# Fitting a minibinder to a fungal homeodomain-like protein

How can a small protein grip a surface that mixes oily and charged groups? This largely helical site offers aromatic rings and aliphatic side chains alongside acids and bases. A binder has to cover nonpolar surface without crowding it, and to compensate any polar group it cuts off from water.

The target is a homeodomain-like domain-containing protein from Rhizophagus irregularis, possibly just one domain of it: MARAFSEDLKWRIIYLHHDGYSRIKIARLLHISKCTVDNILQIYVQWGTILRELVKDKVDWYLDKLVGELE

The starting design is an 88-residue minibinder: MSPREVYERYRRAVEALAERLLRSARRRGDREREERLRRFRRIFEAASRELARQAASLSPEQAEFYYFQHAFRVRKLLRALERLGRRQ

The two are predicted to dock like this:
Amino acid sequence: MARAFSEDLKWRIIYLHHDGYSRIKIARLLHISKCTVDNILQIYVQWGTILRELVKDKVDWYLDKLVGELE
Amino acid sequence: MSPREVYERYRRAVEALAERLLRSARRRGDREREERLRRFRRIFEAASRELARQAASLSPEQAEFYYFQHAFRVRKLLRALERLGRRQ
């Protein structure tokens, strides 16, 4: 239960970030410190870098092609 | 909601909307739009299969971030499809 809450909070921070909320606004909305928000988002960015280097696949190419098909 | 569930929710939404738009294009006789939507659906299915294949090769933690990263790209596609539908 406590571990599930912690994991859910992490994903909620990332979700709000993708919705365009500033780090300060995320902190206010979730009633947590900005420092916590900053730490979570830093880890998320690091994972993005790691995955980009680890996984060289066609998914990015397919998705870019799909955007082109809709324009 | 887990990262995979977020991704699947957007993936299913894209599939549903593309199908509705395809049916609409057929009813109106818009052959150019119909062909574009058929190509879109085939490519999206291929992208979805490749994404699932790649996710299966990752550790559970890596797969969570991988799904989440792509969920928001798929959401972008959903928004683009919605714009296309408004131009009918």

All structures and binding outcomes here are computed predictions, not laboratory measurements. Each mutant is built on, and compared with, the best design so far, called the baseline. Mutations are always in the binder.

## Gln62 to Arg

Gln62 lies in the binder's third helix. The starting design has no reliably predicted position on the target, so its contacts are unknown. Does Gln62 to Arg improve predicted binding, or is it a liability?

Neither; it is about neutral in the model. The added positive charge leaves the placement uncertain, and the baseline stays.

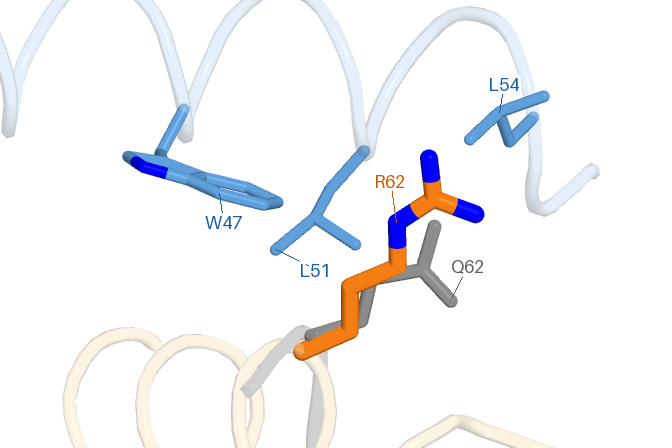
Gln62 to Arg, with the old side chain in gray, the new one in orange, and target Trp47, Leu51 and Leu54 in blue. Here and below, any dashes link polar atoms that lie close in one sampled model; the discussion ignores those that don't recur across predictions.

## Ala46 to Glu

Ala46, in the second helix, likewise has no known partner. What is the predicted binding consequence of Ala46 to Glu?

Essentially unaltered binding is expected. Trading a methyl group for a longer, acidic side chain does not settle the binder, and the mutation is dropped.

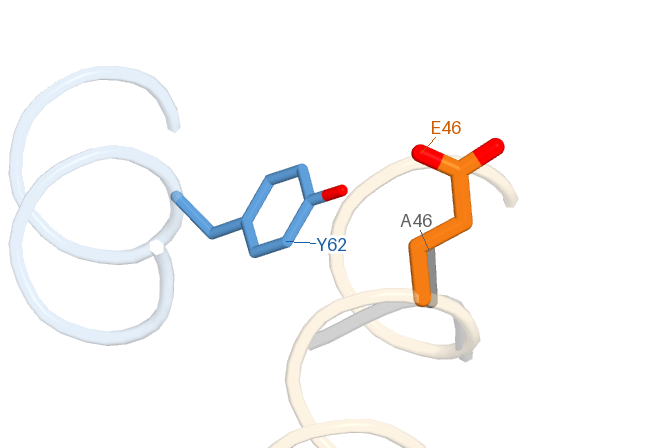
Ala46 to Glu, shown with target Tyr62.

## Gln54 to Arg

Gln54 lies farther along the second helix, also without assignable contacts. How is predicted binding affected by Gln54 to Arg?

It isn't, really. The model still cannot place the binder, so the result says little about this position's preferences. The starting design remains the baseline.

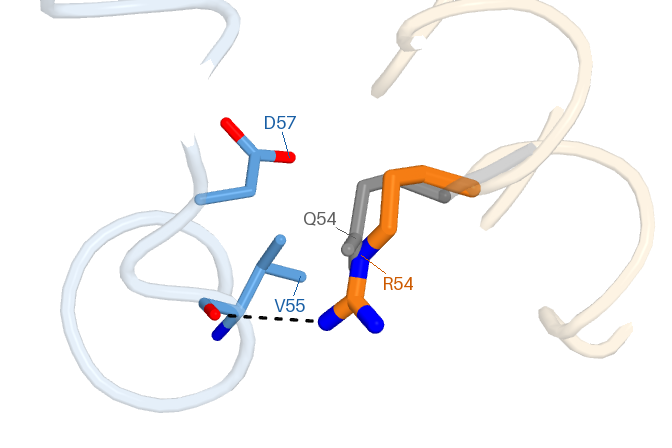
Gln54 to Arg, shown with target Val55 and Asp57.

## Phe68 to Val and His70 to Met

Both residues belong to the third helix, and neither has established contacts. Do Phe68 to Val and His70 to Met improve predicted binding, or are they a liability?

They improve it greatly in the model, and this mutant becomes the baseline. The binder now takes a defined position, with Val68 nestled against target Trp11, Tyr15 and Tyr44, while Met70 only grazes target Val59, Asp60 and Leu63. Compact valine may fit among those rings where phenylalanine is too bulky, but the mutations come together, so neither earns sole credit.

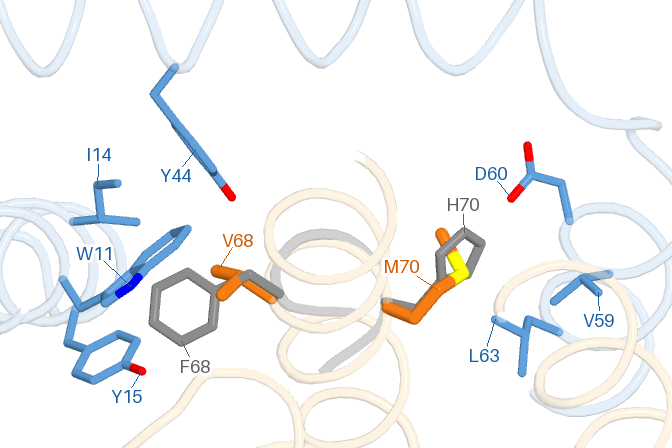
Phe68 to Val and His70 to Met, shown with target Trp11, Ile14, Tyr15, Tyr44, Val59, Asp60 and Leu63.

## Ser2 to Ile and Glu50 to Ile

Ser2, in the opening loop, brushes target Tyr15. Glu50, in the second helix, rests against target Lys58 and Val59. What is the predicted binding consequence of Ser2 to Ile with Glu50 to Ile?

Binding is computed to be about the same, and the baseline stands. Ile2 still only brushes Tyr15, while Ile50 keeps Val59 and exchanges Lys58 for target Tyr62. Binder Ala46 loses Tyr62, and binder Gln54 trades a hydrogen bond to the target's Lys56 backbone for contact with Asp57. The gains and losses may simply cancel.

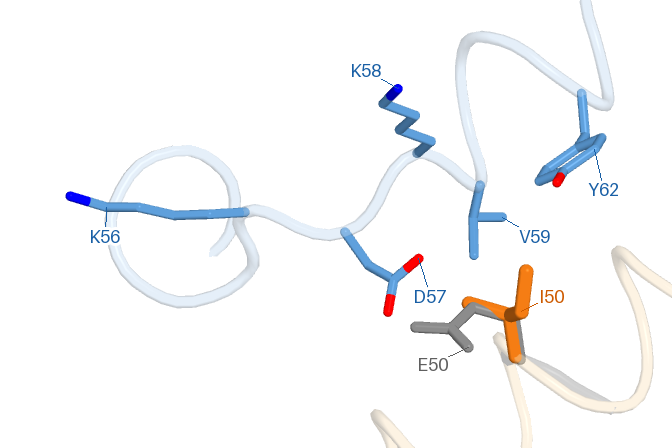
Glu50 to Ile, shown with target Lys56, Asp57, Lys58, Val59 and Tyr62.

## Leu58 to Met

Leu58, in the loop between the second and third helices, leans on target Val55. How is predicted binding affected by Leu58 to Met?

Negatively, so leucine stays. Met58 meets target Leu51 instead of Val55, and binder Gln54 loses its hydrogen bond to Lys56. That bond also disappears in the preceding, neutral mutant, so a likelier explanation is that branched leucine fills this spot better than flexible methionine.

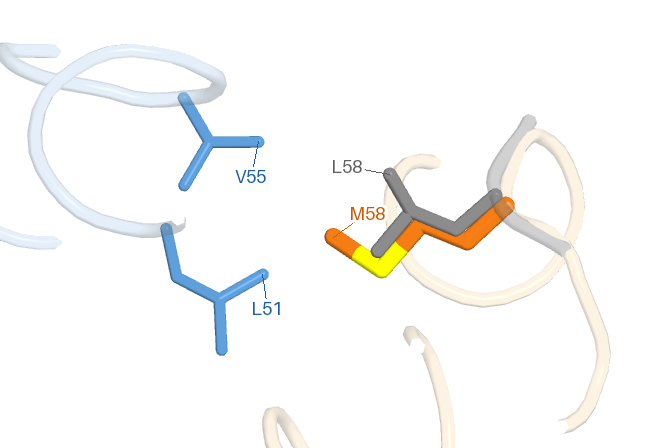
Leu58 to Met, shown with target Leu51 and Val55.

## Ile43 to Phe

Ile43, in the second helix, sits against target Tyr62, Lys65 and Leu66. Does Ile43 to Phe improve predicted binding, or is it a liability?

It's a liability in the model, and it is dropped. Phe43 keeps Tyr62 and Leu66 but loses Lys65. Binder Lys76 gains target Val67, while Ala46 and Gln54 lose their links to Tyr62 and Lys56. The larger, flat ring may shift how the helices meet.

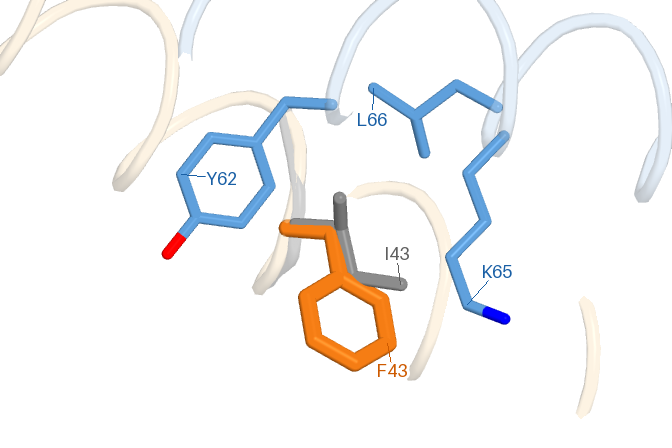
Ile43 to Phe, shown with target Tyr62, Lys65 and Leu66.

## Phe65 to Ile and Val68 to Phe

In the third helix, Phe65 contacts target Trp11, Tyr44 and Trp47, and Val68 contacts Trp11, Tyr15 and Tyr44. What is the predicted binding consequence of Phe65 to Ile with Val68 to Phe?

Sharply reduced binding is predicted, and the baseline is unchanged. The binder loses its defined position even though Met70 remains. This fits the idea that position 68 has no room for a ring, though removing the ring at 65 could also be responsible.

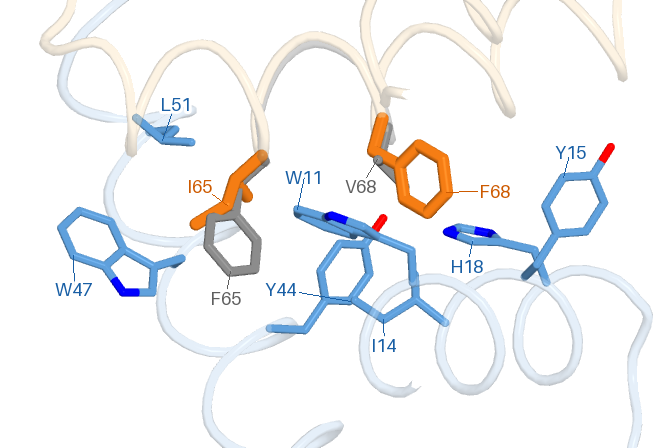
Phe65 to Ile and Val68 to Phe, shown with target Trp11, Ile14, Tyr15, His18, Tyr44, Trp47 and Leu51.

## Phe40 to Tyr and Phe72 to Leu

Phe40, in the second helix, covers target Leu66 and Leu70. Phe72, in the third, lies against target Tyr15 and His18. How is predicted binding affected by Phe40 to Tyr with Phe72 to Leu?

Very negatively, so both phenylalanines stay. The model can no longer place the binder reliably. A hydroxyl may be unwelcome beside the leucines, or Leu72 may be a poor substitute for a flat ring; this mutant cannot separate the two.

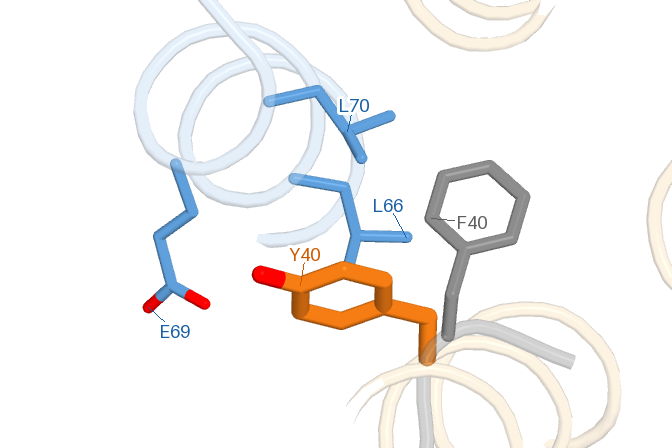
Phe40 to Tyr, shown with target Leu66, Glu69 and Leu70.

## Phe65 to Tyr

Phe65 sits among the rings of target Trp11, Tyr44 and Trp47. Does Phe65 to Tyr improve predicted binding, or is it a liability?

It improves binding in the model, giving a new baseline. Tyr65 keeps those aromatic contacts and adds a hydrogen bond to target Lys10, although binder Gln54 loses its bond to Lys56. The likely advantage is that the ring preserves the fit while the hydroxyl finds a polar partner.

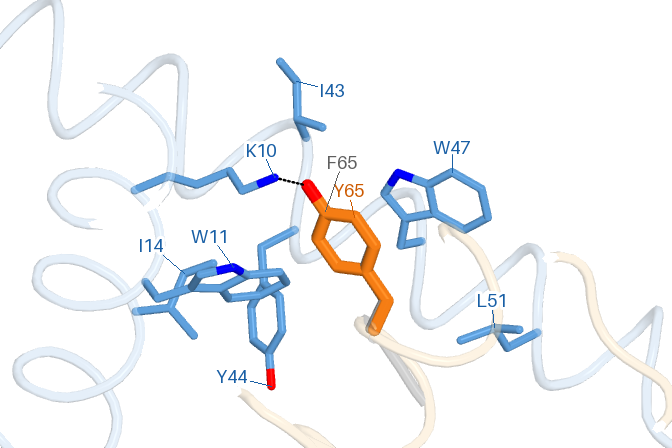
Phe65 to Tyr, shown with target Lys10, Trp11, Ile14, Ile43, Tyr44, Trp47 and Leu51.

## Tyr65 to Leu

Tyr65 now joins target Lys10 to its aromatic partners Trp11, Tyr44 and Trp47. What is the predicted binding consequence of Tyr65 to Leu?

Much weaker binding is expected, so tyrosine stays. Leu65 retains Tyr44 and Trp47 and picks up target Leu51, but loses Trp11 and Lys10. Binder Leu58 also gains Leu51, while binder Glu61 loses Trp47 and Arg36 loses a hydrogen bond to the target's Leu70 backbone. Phenylalanine serves here without a hydroxyl, so the ring itself probably matters.

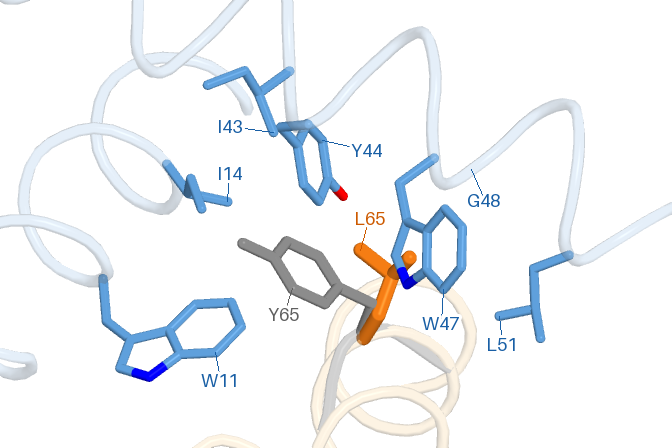
Tyr65 to Leu, shown with target Trp11, Ile14, Ile43, Tyr44, Trp47, Gly48 and Leu51.

## Arg39 to Ile and Tyr66 to Leu

Arg39, in the second helix, forms a salt bridge with target Glu69. Tyr66, in the third, touches target Leu51 and hydrogen-bonds to Asp57. How is predicted binding affected by Arg39 to Ile with Tyr66 to Leu?

Very negatively, and neither is kept. Ile39 has no lasting target contact, while Leu66 meets Leu51 and Val55 but cannot bond to Asp57. Binder Arg36 again lets go of Leu70. Leaving the target's acids without these partners probably costs more than the new nonpolar contact repays, though each mutation's share is unknown.

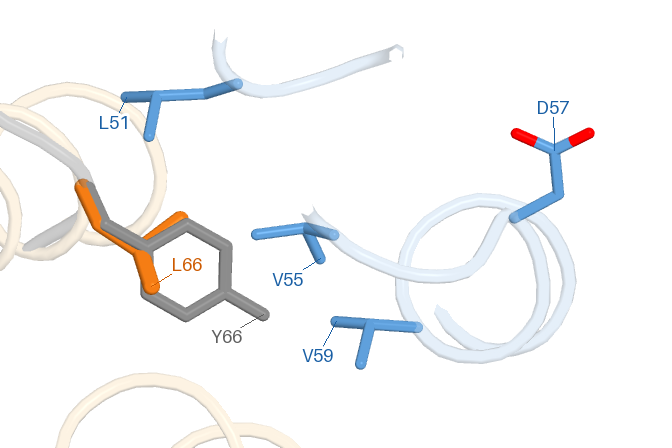
Tyr66 to Leu, shown with target Leu51, Val55, Asp57 and Val59.

## Arg73 to His

Arg73, in the third helix, forms salt bridges with target Asp60 and Asp64 and rests on Leu63. Does Arg73 to His improve predicted binding, or is it a liability?

It's a serious liability in the model, so arginine stays. His73 touches Asp60 and Leu63 and hydrogen-bonds to Asp64, but the salt bridges vanish, as does binder Ile43's contact with target Lys65. Shorter and mostly uncharged, histidine seems unable to satisfy this acidic patch.

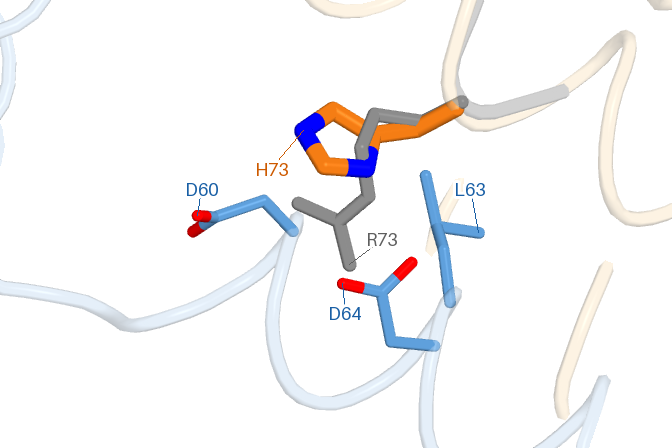
Arg73 to His, shown with target Asp60, Leu63 and Asp64.

## Ser2 to Pro and Glu61 to Asp

Ser2 makes only glancing contact with target Tyr15, while Glu61, early in the third helix, lies against target Trp47. What is the predicted binding consequence of Ser2 to Pro with Glu61 to Asp?

Reduced binding is predicted, and the pair is dropped. Pro2 still skims Tyr15 and binder Leu58 gains target Leu51, but Asp61 has no consistent partner. Aspartate may be too short to reach Trp47, although proline's restriction of the backbone could also contribute.

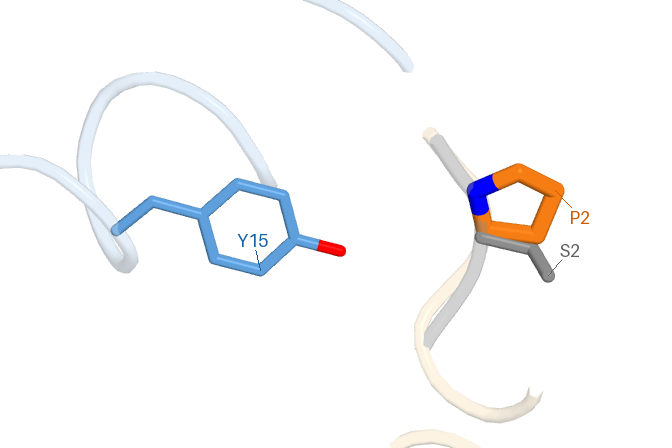
Ser2 to Pro, shown with target Tyr15.

## Arg87 to Leu

Arg87, at the far end of the third helix, just reaches target Leu70. How is predicted binding affected by Arg87 to Leu?

It isn't, really, and the baseline stands. Leu87 makes no persistent target contact. The position is probably too peripheral for the exchange to matter.

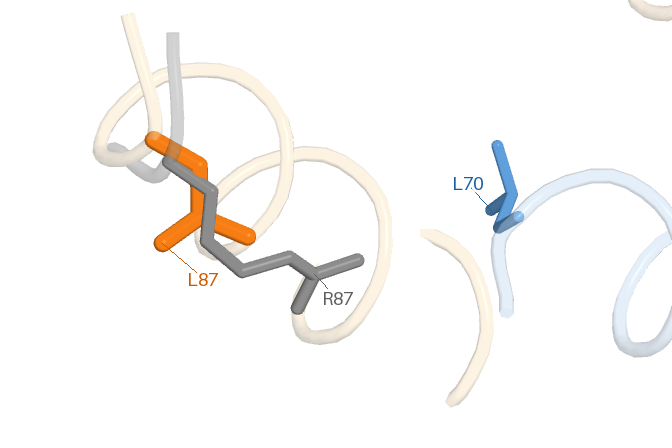
Arg87 to Leu, shown with target Leu70.

## Gln69 to Glu and Arg73 to Leu

In the third helix, Gln69 lies against target Tyr44, and Arg73 bridges Asp60 and Asp64 beside Leu63. Do Gln69 to Glu and Arg73 to Leu improve predicted binding, or are they a liability?

They are a major predicted liability and are dropped. Glu69 still meets Tyr44, and both Leu73 and binder Leu77 touch Leu63, but the salt bridges are gone. As with histidine, losing the charge at 73 is a plausible cause, though the new acid at 69 may add to the cost.

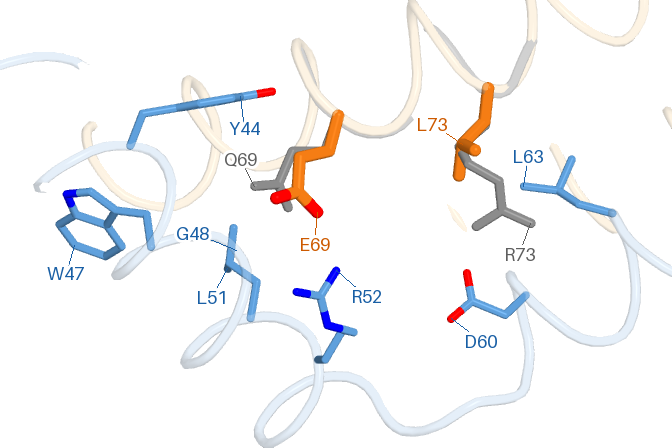
Gln69 to Glu and Arg73 to Leu, shown with target Tyr44, Trp47, Gly48, Leu51, Arg52, Asp60 and Leu63.

## Pro3 to Asp

Pro3, at the start of the first helix, rests on target Trp11. What is the predicted binding consequence of Pro3 to Asp?

Greatly reduced binding is expected, so proline stays. Asp3 gives up Trp11 for a salt bridge with target Arg3, and binder Met1, Val6 and Val68 all lose touch with target Tyr15. The new charge pair apparently cannot repay the disruption around these rings.

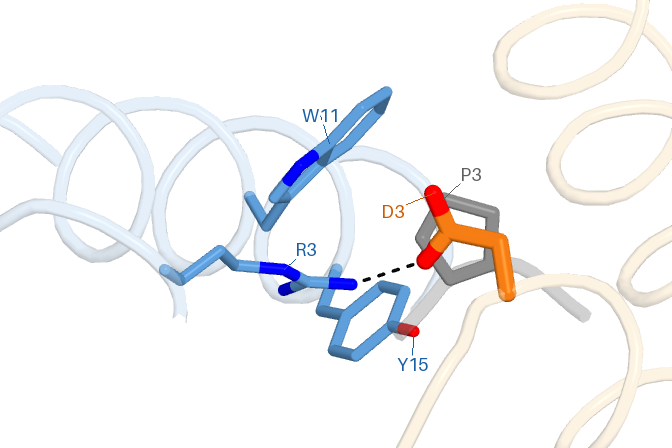
Pro3 to Asp, shown with target Arg3, Trp11 and Tyr15.

## Arg36 to Lys

Arg36, in the second helix, hydrogen-bonds to the backbone of target Glu69 and Leu70. How is predicted binding affected by Arg36 to Lys?

Hardly at all, and the baseline is retained. Lys36 loses those bonds and only grazes Glu69. They probably contribute little, so their disruption is unlikely to explain the large losses in earlier mutants.

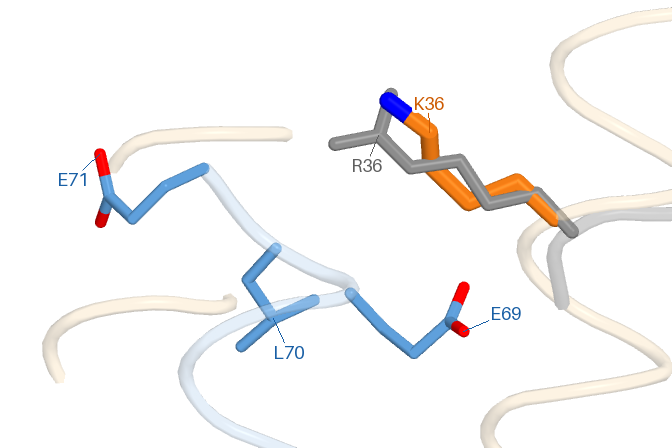
Arg36 to Lys, shown with target Glu69, Leu70 and Glu71.

## The best design overall

The best design carries Phe65 to Tyr, Phe68 to Val and His70 to Met. It is predicted to bind far better than the start, with a confidently modelled interface.

Its sequence is: MSPREVYERYRRAVEALAERLLRSARRRGDREREERLRRFRRIFEAASRELARQAASLSPEQAEYYYVQMAFRVRKLLRALERLGRRQ

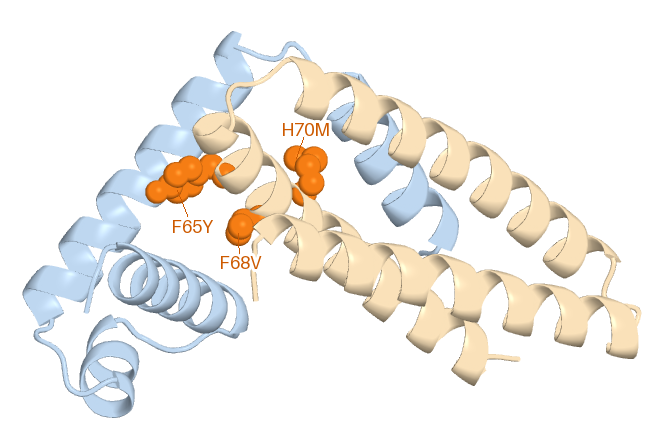
The whole final complex, with the target in pale blue, the binder in pale orange and the side chains that differ from the start as orange spheres.

## What this target wants from a binder

The predictions favor a close fit to the target's aromatic cluster of Trp11, Tyr15, Tyr44 and Trp47. Binder position 65 does best with a ring, especially tyrosine, which also bonds to target Lys10. Compact valine appears to suit position 68, and proline at 3 adds cover for Trp11.

They also favor arginine at binder position 73, facing target Asp60 and Asp64, and branched aliphatic side chains at 43 and 58. Binder Phe40, Phe72, Arg39, Tyr66 and Glu61 look worth keeping, though each is tested only alongside another mutation. Positions 36 and 87 tolerate the changes tried.

The predictions argue against bulky rings at 43 and probably 68, an aliphatic residue at 65, an uncharged one at 73 and an acid at 3. In these models, a new polar contact pays when it preserves the surrounding fit.